Interviewer: A tryptophan in a loop, right beside a second tryptophan, marks this site on our target, a probable prophage lysozyme.

The target sequence is MNTKIRYGLSAAVLALIGAGASAPQILDQFLDEKEGNHTMAYRDGSGIWTICRGATVVDGKTVFPNMKLSKEKCDQVNAIERDKALAWVERNIKVPLTEPQKAGIASFCPYNIGPGKCFPSTFYKRLNAGDRKGACEAIRWWIKDGGRDCRIRSNNCYGQVIRRDQESALTCWGIEQ

The starting minibinder is RRLEDFLPPPTSDDPGLQEFIRSALREAERRGVTTKEELIEVFREEHKRLLGSDEFSARMYVR

In silico complex, binder last:
């Protein structure tokens, strides 16, 4: 029972890090845990038809009801979106990063909150100025959904608090605290 | 009607984000902007000018 601790990474993510896995491998595992990965179209929380790891367009076509893709096709779709997020990190982060750190940043900034909110964020400014600990702290401030504070259990978004802790842990992986 | 009423609910209290939003709103008020479409363009222009990026989505800032 967890009532008072910061959230750490899953056993699966920790095993990948320990095995020296690449950023794409770590990020795939993490996003599968946070986003799911579905071969049958489903409606997301906003009612939008979605497939694989959150795609709403596949090969230029909007996802439709009862759309079904092979696992192999979803892997291809997911790899495109994963690689776009990692490419953003490569273009925009000016400090050296390890593979876990690339995965954490890619998940938080371009993939989840979006580039448009990442660029003005305190996270982005601190990270590129070399303040890694301050950047990782700033990730954990991003805990609102629809204006609602996700730390409040009745707002039904506590998973965002968990996700931010985990993205912070990846982004500062291996850094002395 | 206030320009702030066009904004989506906040996603964070991050000071950098909030300062950017405040800056864009000040510029919109300075220009006398009154429509959603005008506000979108102010946010896009300020994002490029202050942050150096074309990676902008109006939906992130204006609803």
């Amino acid at each position: 029972m967890n009532t008072k601790i910061r959230y750490g990474l899953s056993a699966a993510v920790l095993a990948l890090i320990g095995a020296g896995a690449s950023a794409p491998q770590i990020l795939d595992q993490f996003l599968d845990e946070k986003e799911g990965n579905h071969t049958m179209a489903y409606r997301d929380g906003s009612g939008i038809w979605t497939i694989c790891r959150g795609a709403t367009v596949v090969d230029g076509k909007t996802v439709f009801p009862n759309m079904k893709l092979s696992k192999e096709k979803c892997d291809q779709v997911n790899a495109i979106e994963r690689d776009k997020a990692l490419a953003w990190v490569e273009r925009n982060i000016k400090v050296p990063l390890t593979e876990p750190q690339k995965a954490g940043i890619a998940s938080f900034c371009p993939y989840n909150i979006g580039p448009g909110k990442c660029f003005p964020s305190t996270f982005y400014k601190r990270l590129n100025a070399g303040d890694r600990k301050g950047a990782c702290e700033a990730i954990r401030w991003w805990i609102k959904d629809g204006g609602r504070d996700c730390r409040i259990r009745s707002n039904n978004c506590y998973g965002q608090v968990i996700r931010r802790d985990q993205e912070s842990a990846l982004t500062c992986w291996g850094i002395e605290q | 009607r206030r320009l702030e009423d066009f904004l989506p609910p906040p996603t964070s209290d991050d000071p950098g984000l909030q300062e950017f939003i405040r800056s864009a709103l000040r510029e919109a008020e300075r220009r006398g902007v009154t429509t959603k479409e005008e506000l979108i363009e102010v946010f896009r222009e300020e994002h490029k000018r202050l942050l150096g990026s074309d990676e902008f989505s109006a939906r992130m800032y204006v609803r």

What kind of evidence do we have?

Designer: All structures and outcomes are computed, and none is confirmed by experiment. Each variant is compared with the template, the best design so far.

Interviewer: How do G16D, L17F, V33I and H47F together change affinity for the target?

Designer: They probably leave it unchanged, by the prediction. Binder Asp16 gains a salt bridge to target Lys125, and Phe17 spreads onto target Lys117 and Pro120. But binder position 47 loses its hydrogen bond to target Gly116 and its contact with Phe119, while Ile33 stays off the interface. Gains and losses may cancel, and the template stays.

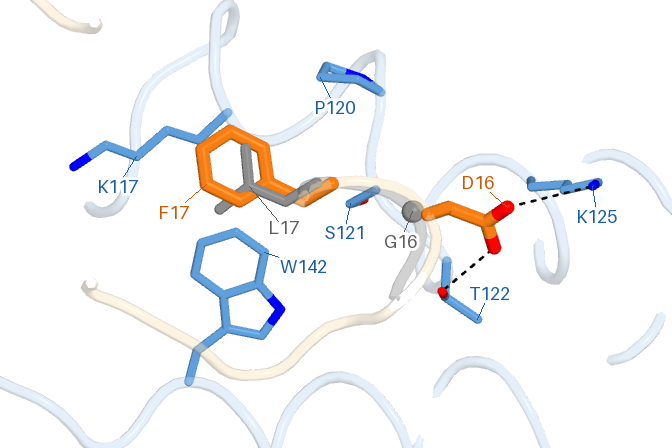
L17F and G16D near target Pro120, Lys125 and Trp142, with old side chains gray, new ones orange and target residues blue. Each close-up shows one of several predicted models, with close polar atoms joined by dashes; the text follows the consensus of the predictions, so the two can differ.

Interviewer: Would L51F tighten or loosen the grip?

Designer: Tighten it, in the model. On the binder's second helix, either residue rests against target Phe119 and Pro120, but an aromatic ring may cover that nonpolar patch better. Phe51 enters the template.

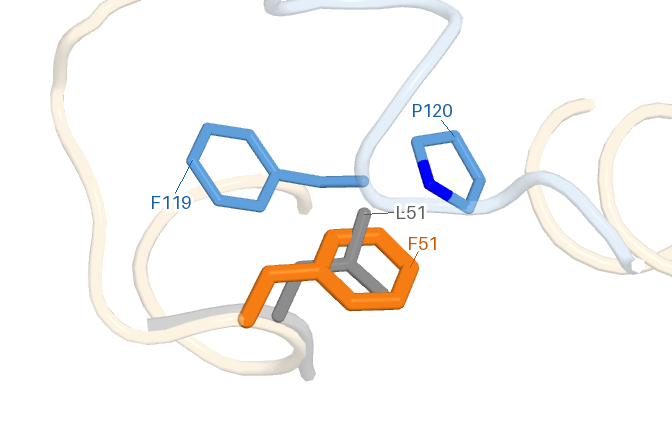
L51F beside target Phe119 and Pro120.

Interviewer: Does S12F help or hurt?

Designer: It is predicted to hurt. Binder Ser12, in a loop, touches target Trp142 and hydrogen-bonds to the backbone of Trp141. Phenylalanine keeps the touch but has no hydroxyl for the bond, which may be the cost. Serine stays.

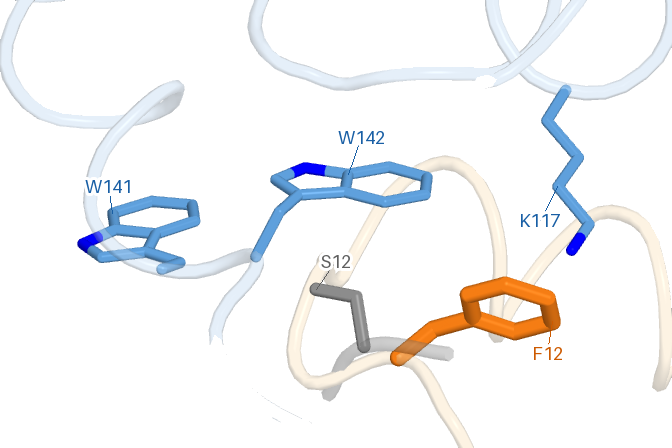
S12F beside target Trp141 and Trp142.

Interviewer: Tag H47F alone: better, worse or tie?

Designer: Better, as computed. This second-helix position gives up its hydrogen bond to target Gly116 but now touches Pro120 as well as Gly116 and Phe119. Nonpolar coverage seems to outweigh the bond, and the earlier companion substitutions may have masked that. Phe47 is carried forward.

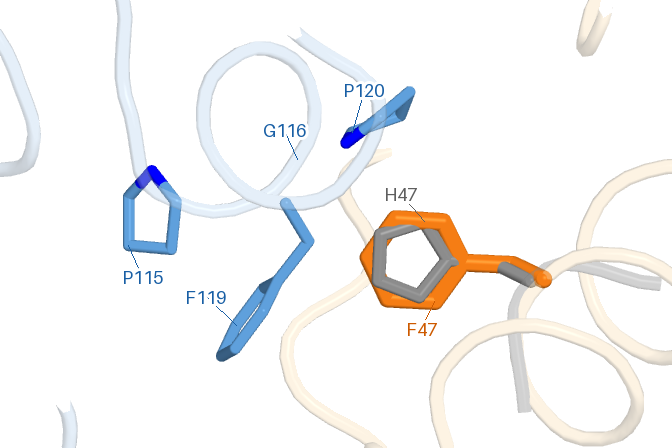
H47F beside target Gly116, Phe119 and Pro120.

Interviewer: How does S12Y change affinity?

Designer: It is expected to lower it. Tyrosine touches target Lys117 and Trp142 but, like phenylalanine, loses the bond to Trp141. Its hydroxyl presumably sits too far out to stand in for serine's, so the template keeps Ser12.

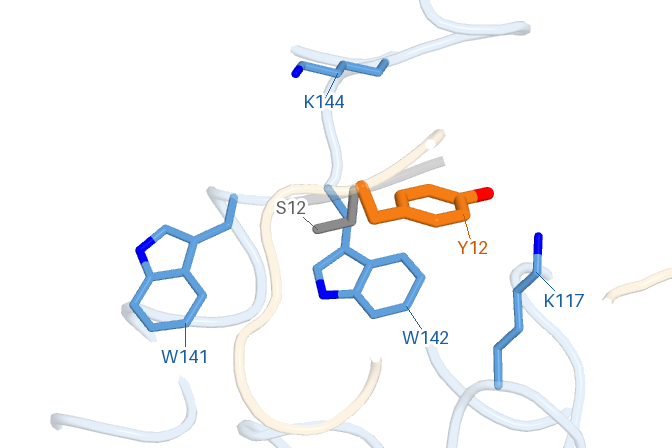
S12Y near target Lys117, Trp141 and Trp142.

Interviewer: Would E55D tighten or loosen the grip?

Designer: Likely neither, in the model. The shorter loop residue still touches target Pro115, loses Phe119 and gains a backbone hydrogen bond with Gly116. It looks like an even trade, and the binder keeps Glu55.

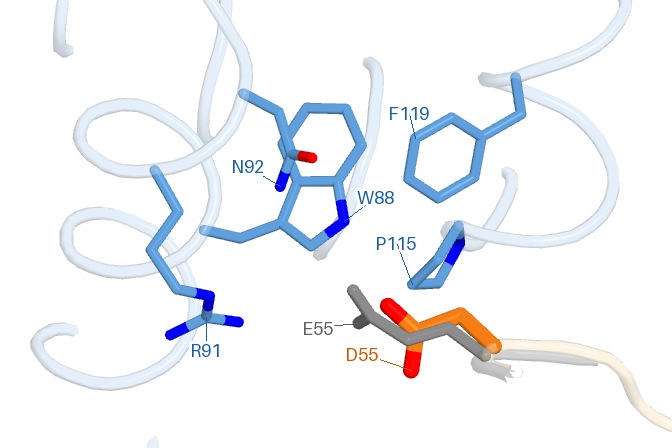
E55D near target Arg91, Pro115 and Phe119.

Interviewer: Do P8S, R44K, M60E and V62F help or hurt?

Designer: They help, by the prediction, and all enter the template. Binder Glu60, in the tail loop, adds contact with target Gly114 and hydrogen bonds to the backbone of Gly116 and Lys117. Carboxylates generally suit the exposed amides near a helix's start. Binder positions 8, 44 and 62 make no steady target contact, but this variant cannot assign credit to any one substitution.

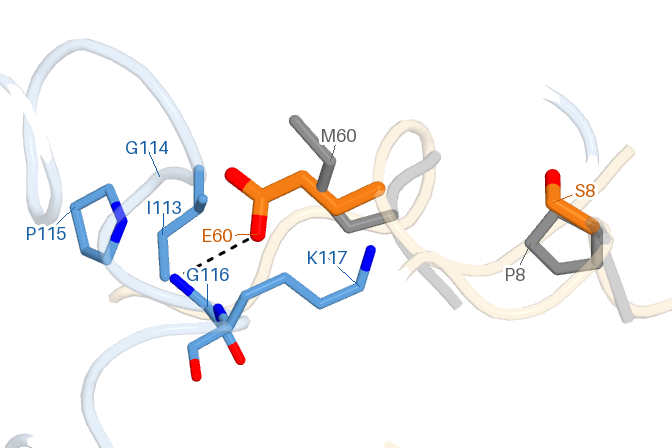
M60E and P8S, with target Gly114, Gly116 and Lys117.

Interviewer: Is D13A with D14N, F47L and E60Y better, worse or a tie?

Designer: Far worse in the prediction, with a different pose. Binder position 13 loses its salt bridge to target Lys144 and only grazes Ile175 and Gln177. Binder Asp14's hydrogen bonds to target Thr122 and Trp142 vanish, and positions 14, 47 and 60 all lose steady contact. The blame cannot be divided, and the template stands.

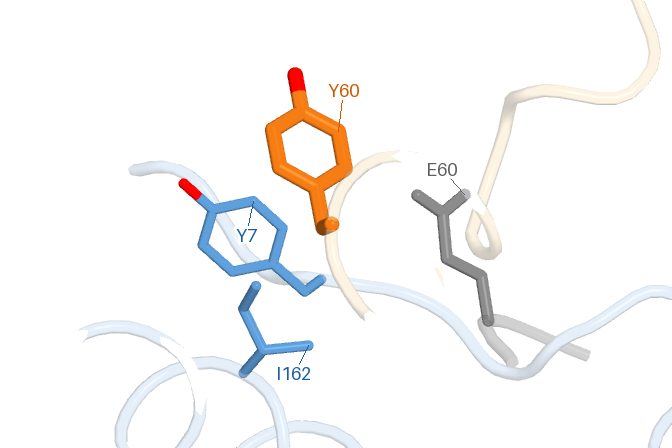
E60Y with target Tyr7 and Ile162, the old binder overlaid on the new pose.

Interviewer: How do D13G, L17A, F47R and Y61L change affinity?

Designer: They sharply lower predicted affinity, and the pose shifts. The salt bridge to target Lys144 goes, binder Ala17 no longer reaches target Lys117, and binder Leu61 leaves the interface. Binder Arg47 bonds to target Gly116 but abandons Phe119 and Pro120, plausibly a poor home for a charge. Any of these could contribute, and none is kept.

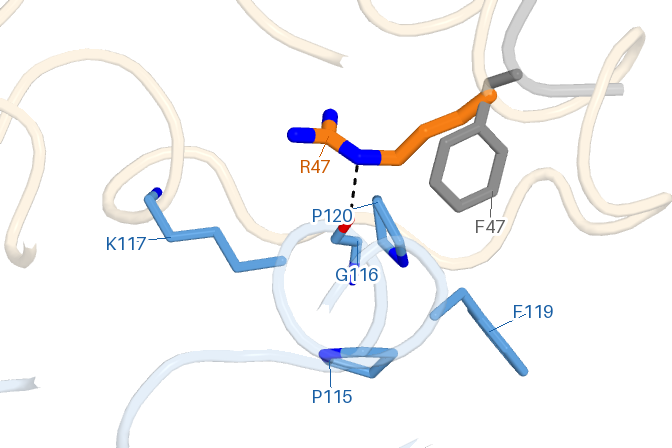
F47R near target Gly116, Phe119 and Pro120.

Interviewer: Would E60D tighten or loosen the grip?

Designer: Neither, as modelled. The shorter aspartate touches target Lys117 but loses the hydrogen bonds, which suggests they are dispensable. The template keeps Glu60.

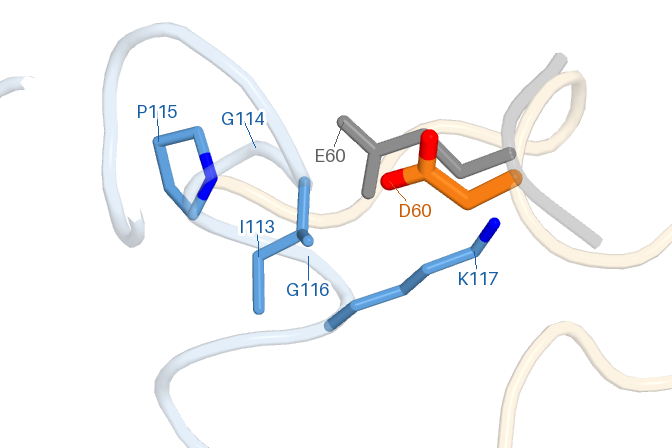
E60D near target Gly114, Gly116 and Lys117.

Interviewer: Does going back, with E60M, help or hurt?

Designer: Neither is predicted, so the template holds. Methionine keeps only a hydrogen bond from its own backbone to target Lys117. Glutamate alone therefore doesn't seem to explain the earlier joint gain, and the contacts leave its source unclear.

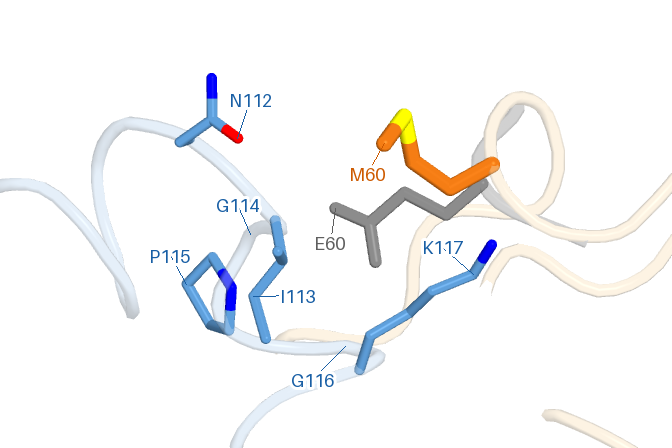
E60M near target Gly114, Gly116 and Lys117.

Interviewer: How would you tag E60A?

Designer: A computed tie, and not adopted. Even alanine keeps that backbone bond to target Lys117. As with aspartate and methionine, binder Glu55 gains a hydrogen bond to target Trp88, which might compensate a little.

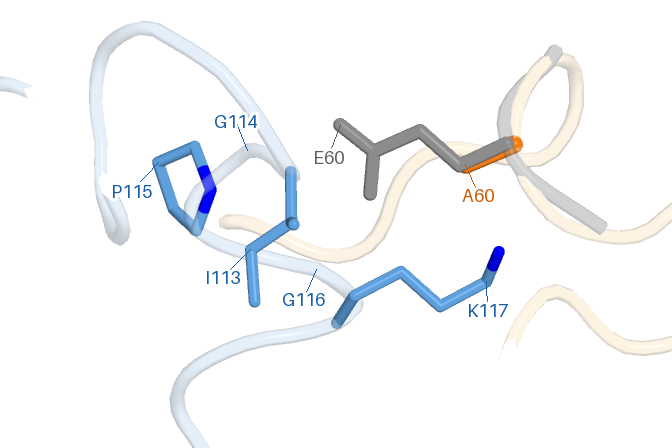
E60A near target Gly116 and Lys117.

Interviewer: What does L17T do to affinity?

Designer: Probably nothing, the prediction says. On the binder's first helix, leucine lies against target Lys117 and Trp142, which threonine merely brushes. Binder Ser12 and Asp14 lose hydrogen bonds to the target's tryptophans, while binder Pro10 gains one with target Gly147, perhaps offsetting that. Leucine stays.

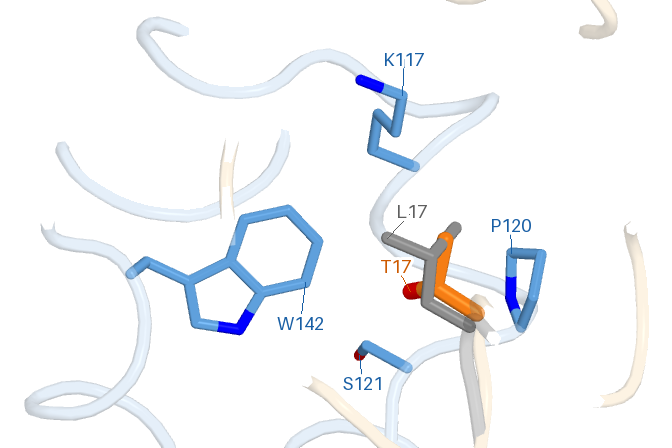
L17T near target Lys117, Pro120 and Trp142.

Interviewer: Would the reversal F51L tighten or loosen the grip?

Designer: Likely neither, in the model. Leucine still meets target Phe119 and Pro120, though binder Phe47 loses touch with that proline. The ring's earlier advantage may depend on its surroundings, which have since changed. The template retains Phe51.

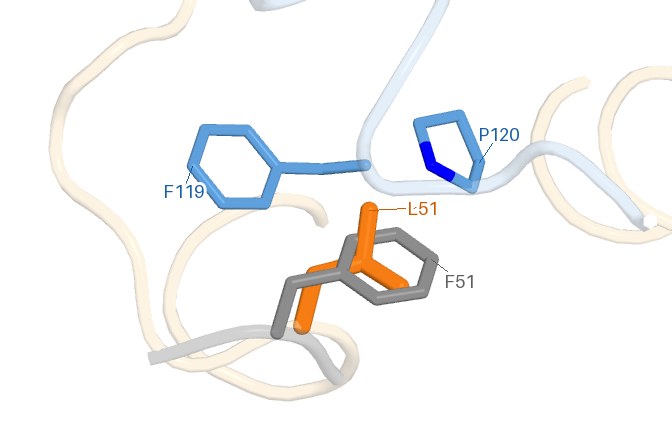
F51L beside target Phe119 and Pro120.

Interviewer: Does E60K help or hurt?

Designer: Neither, as computed, despite the reversed charge. Lysine keeps the backbone bond to target Lys117 and finds a hydrogen bond to the backbone of Asn112. Charge seems unimportant here, and the template is unchanged.

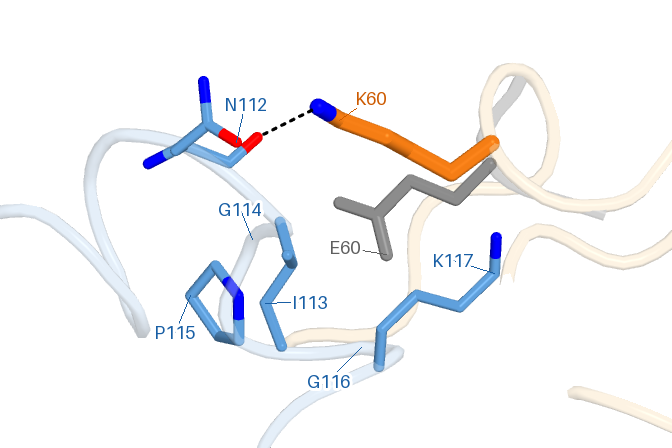
E60K near target Asn112 and Lys117.

Interviewer: Better, worse or tie for P15E, F20L, S53D and Y61R?

Designer: Far worse, by the prediction, and none is kept. In the template, binder Pro15, Phe20, Ser53 and Tyr61 touch target Trp141, Pro120, Phe119 and Gly116, respectively. The variant cannot be placed reliably, so there are no new contacts to explain the result.

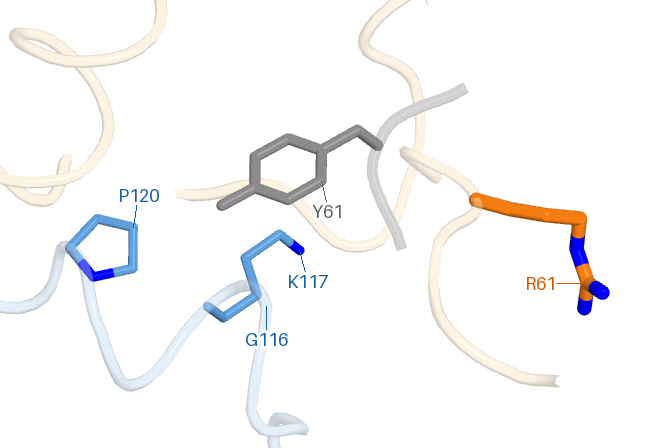
Y61R with target Gly116, Lys117 and Pro120, the variant overlaid on the template's pose.

Interviewer: How does E60H change affinity?

Designer: No change is expected. Histidine keeps just the backbone bond to target Lys117, and ties without any added bond to target Trp88, so this position seems simply tolerant. Glutamate stays.

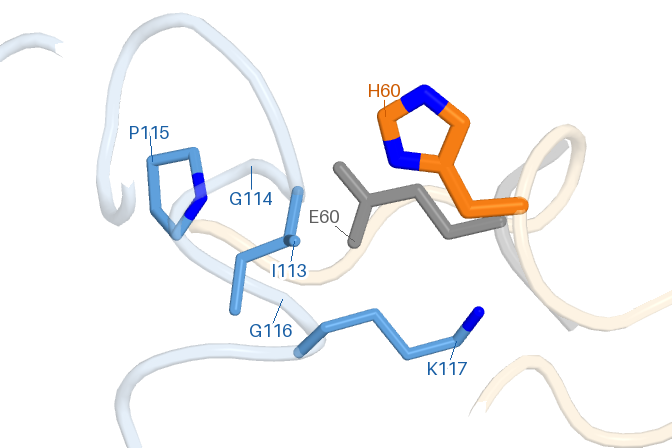
E60H near target Gly116 and Lys117.

Interviewer: Would Y61S tighten or loosen the grip?

Designer: Loosen it greatly, in the model. In the binder's tail, Tyr61 lies against target Gly116 and Lys117 and hydrogen-bonds to the glycine's backbone. Serine only grazes target Thr56 as the pose shifts, and hydrogen bonds to target Lys117 and Trp142 disappear elsewhere. Glycine leaves its backbone exposed, and tyrosine likely supplies both a ring to cover it and the reach to bond. Tyrosine stays.

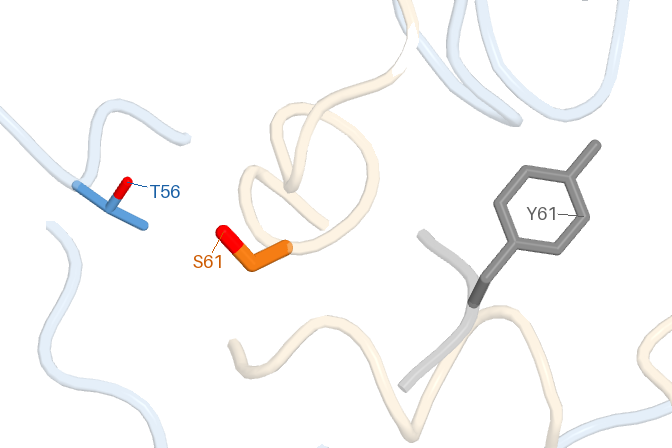
Y61S with target Thr56, the old binder overlaid on the new pose.

Interviewer: Which design is best overall?

Designer: The one carrying P8S, R44K, H47F, L51F, M60E and V62F. It is predicted to be far better than the start, with a confidently modelled interface.

Its sequence is RRLEDFLSPPTSDDPGLQEFIRSALREAERRGVTTKEELIEVFKEEFKRLFGSDEFSAREYFR

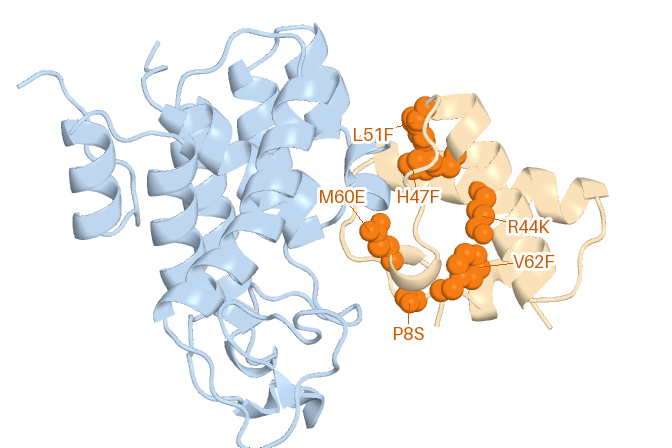
The final complex, with the target pale blue, the binder pale orange and side chains that differ from the start as orange spheres.

Interviewer: What does this target want from a binder?

Designer: The predictions favor nonpolar cover over target Phe119 and Pro120, from phenylalanine at binder position 47 and phenylalanine at 51, where leucine also serves in the final setting. They favor binder Tyr61 against target Gly116, and a small hydrogen-bonding serine at binder position 12 beside the target's tryptophans.

Binder Asp13, paired with target Lys144, and Asp14, bonded to target Thr122 and Trp142, look worth keeping, though neither is changed alone. Binder position 60 accepts varied side chains, 55 takes either acid, and 17 tolerates threonine. The predictions argue against aromatic bulk at 12, shrinking 61 to serine, and the combined substitutions that strip several of these contacts at once.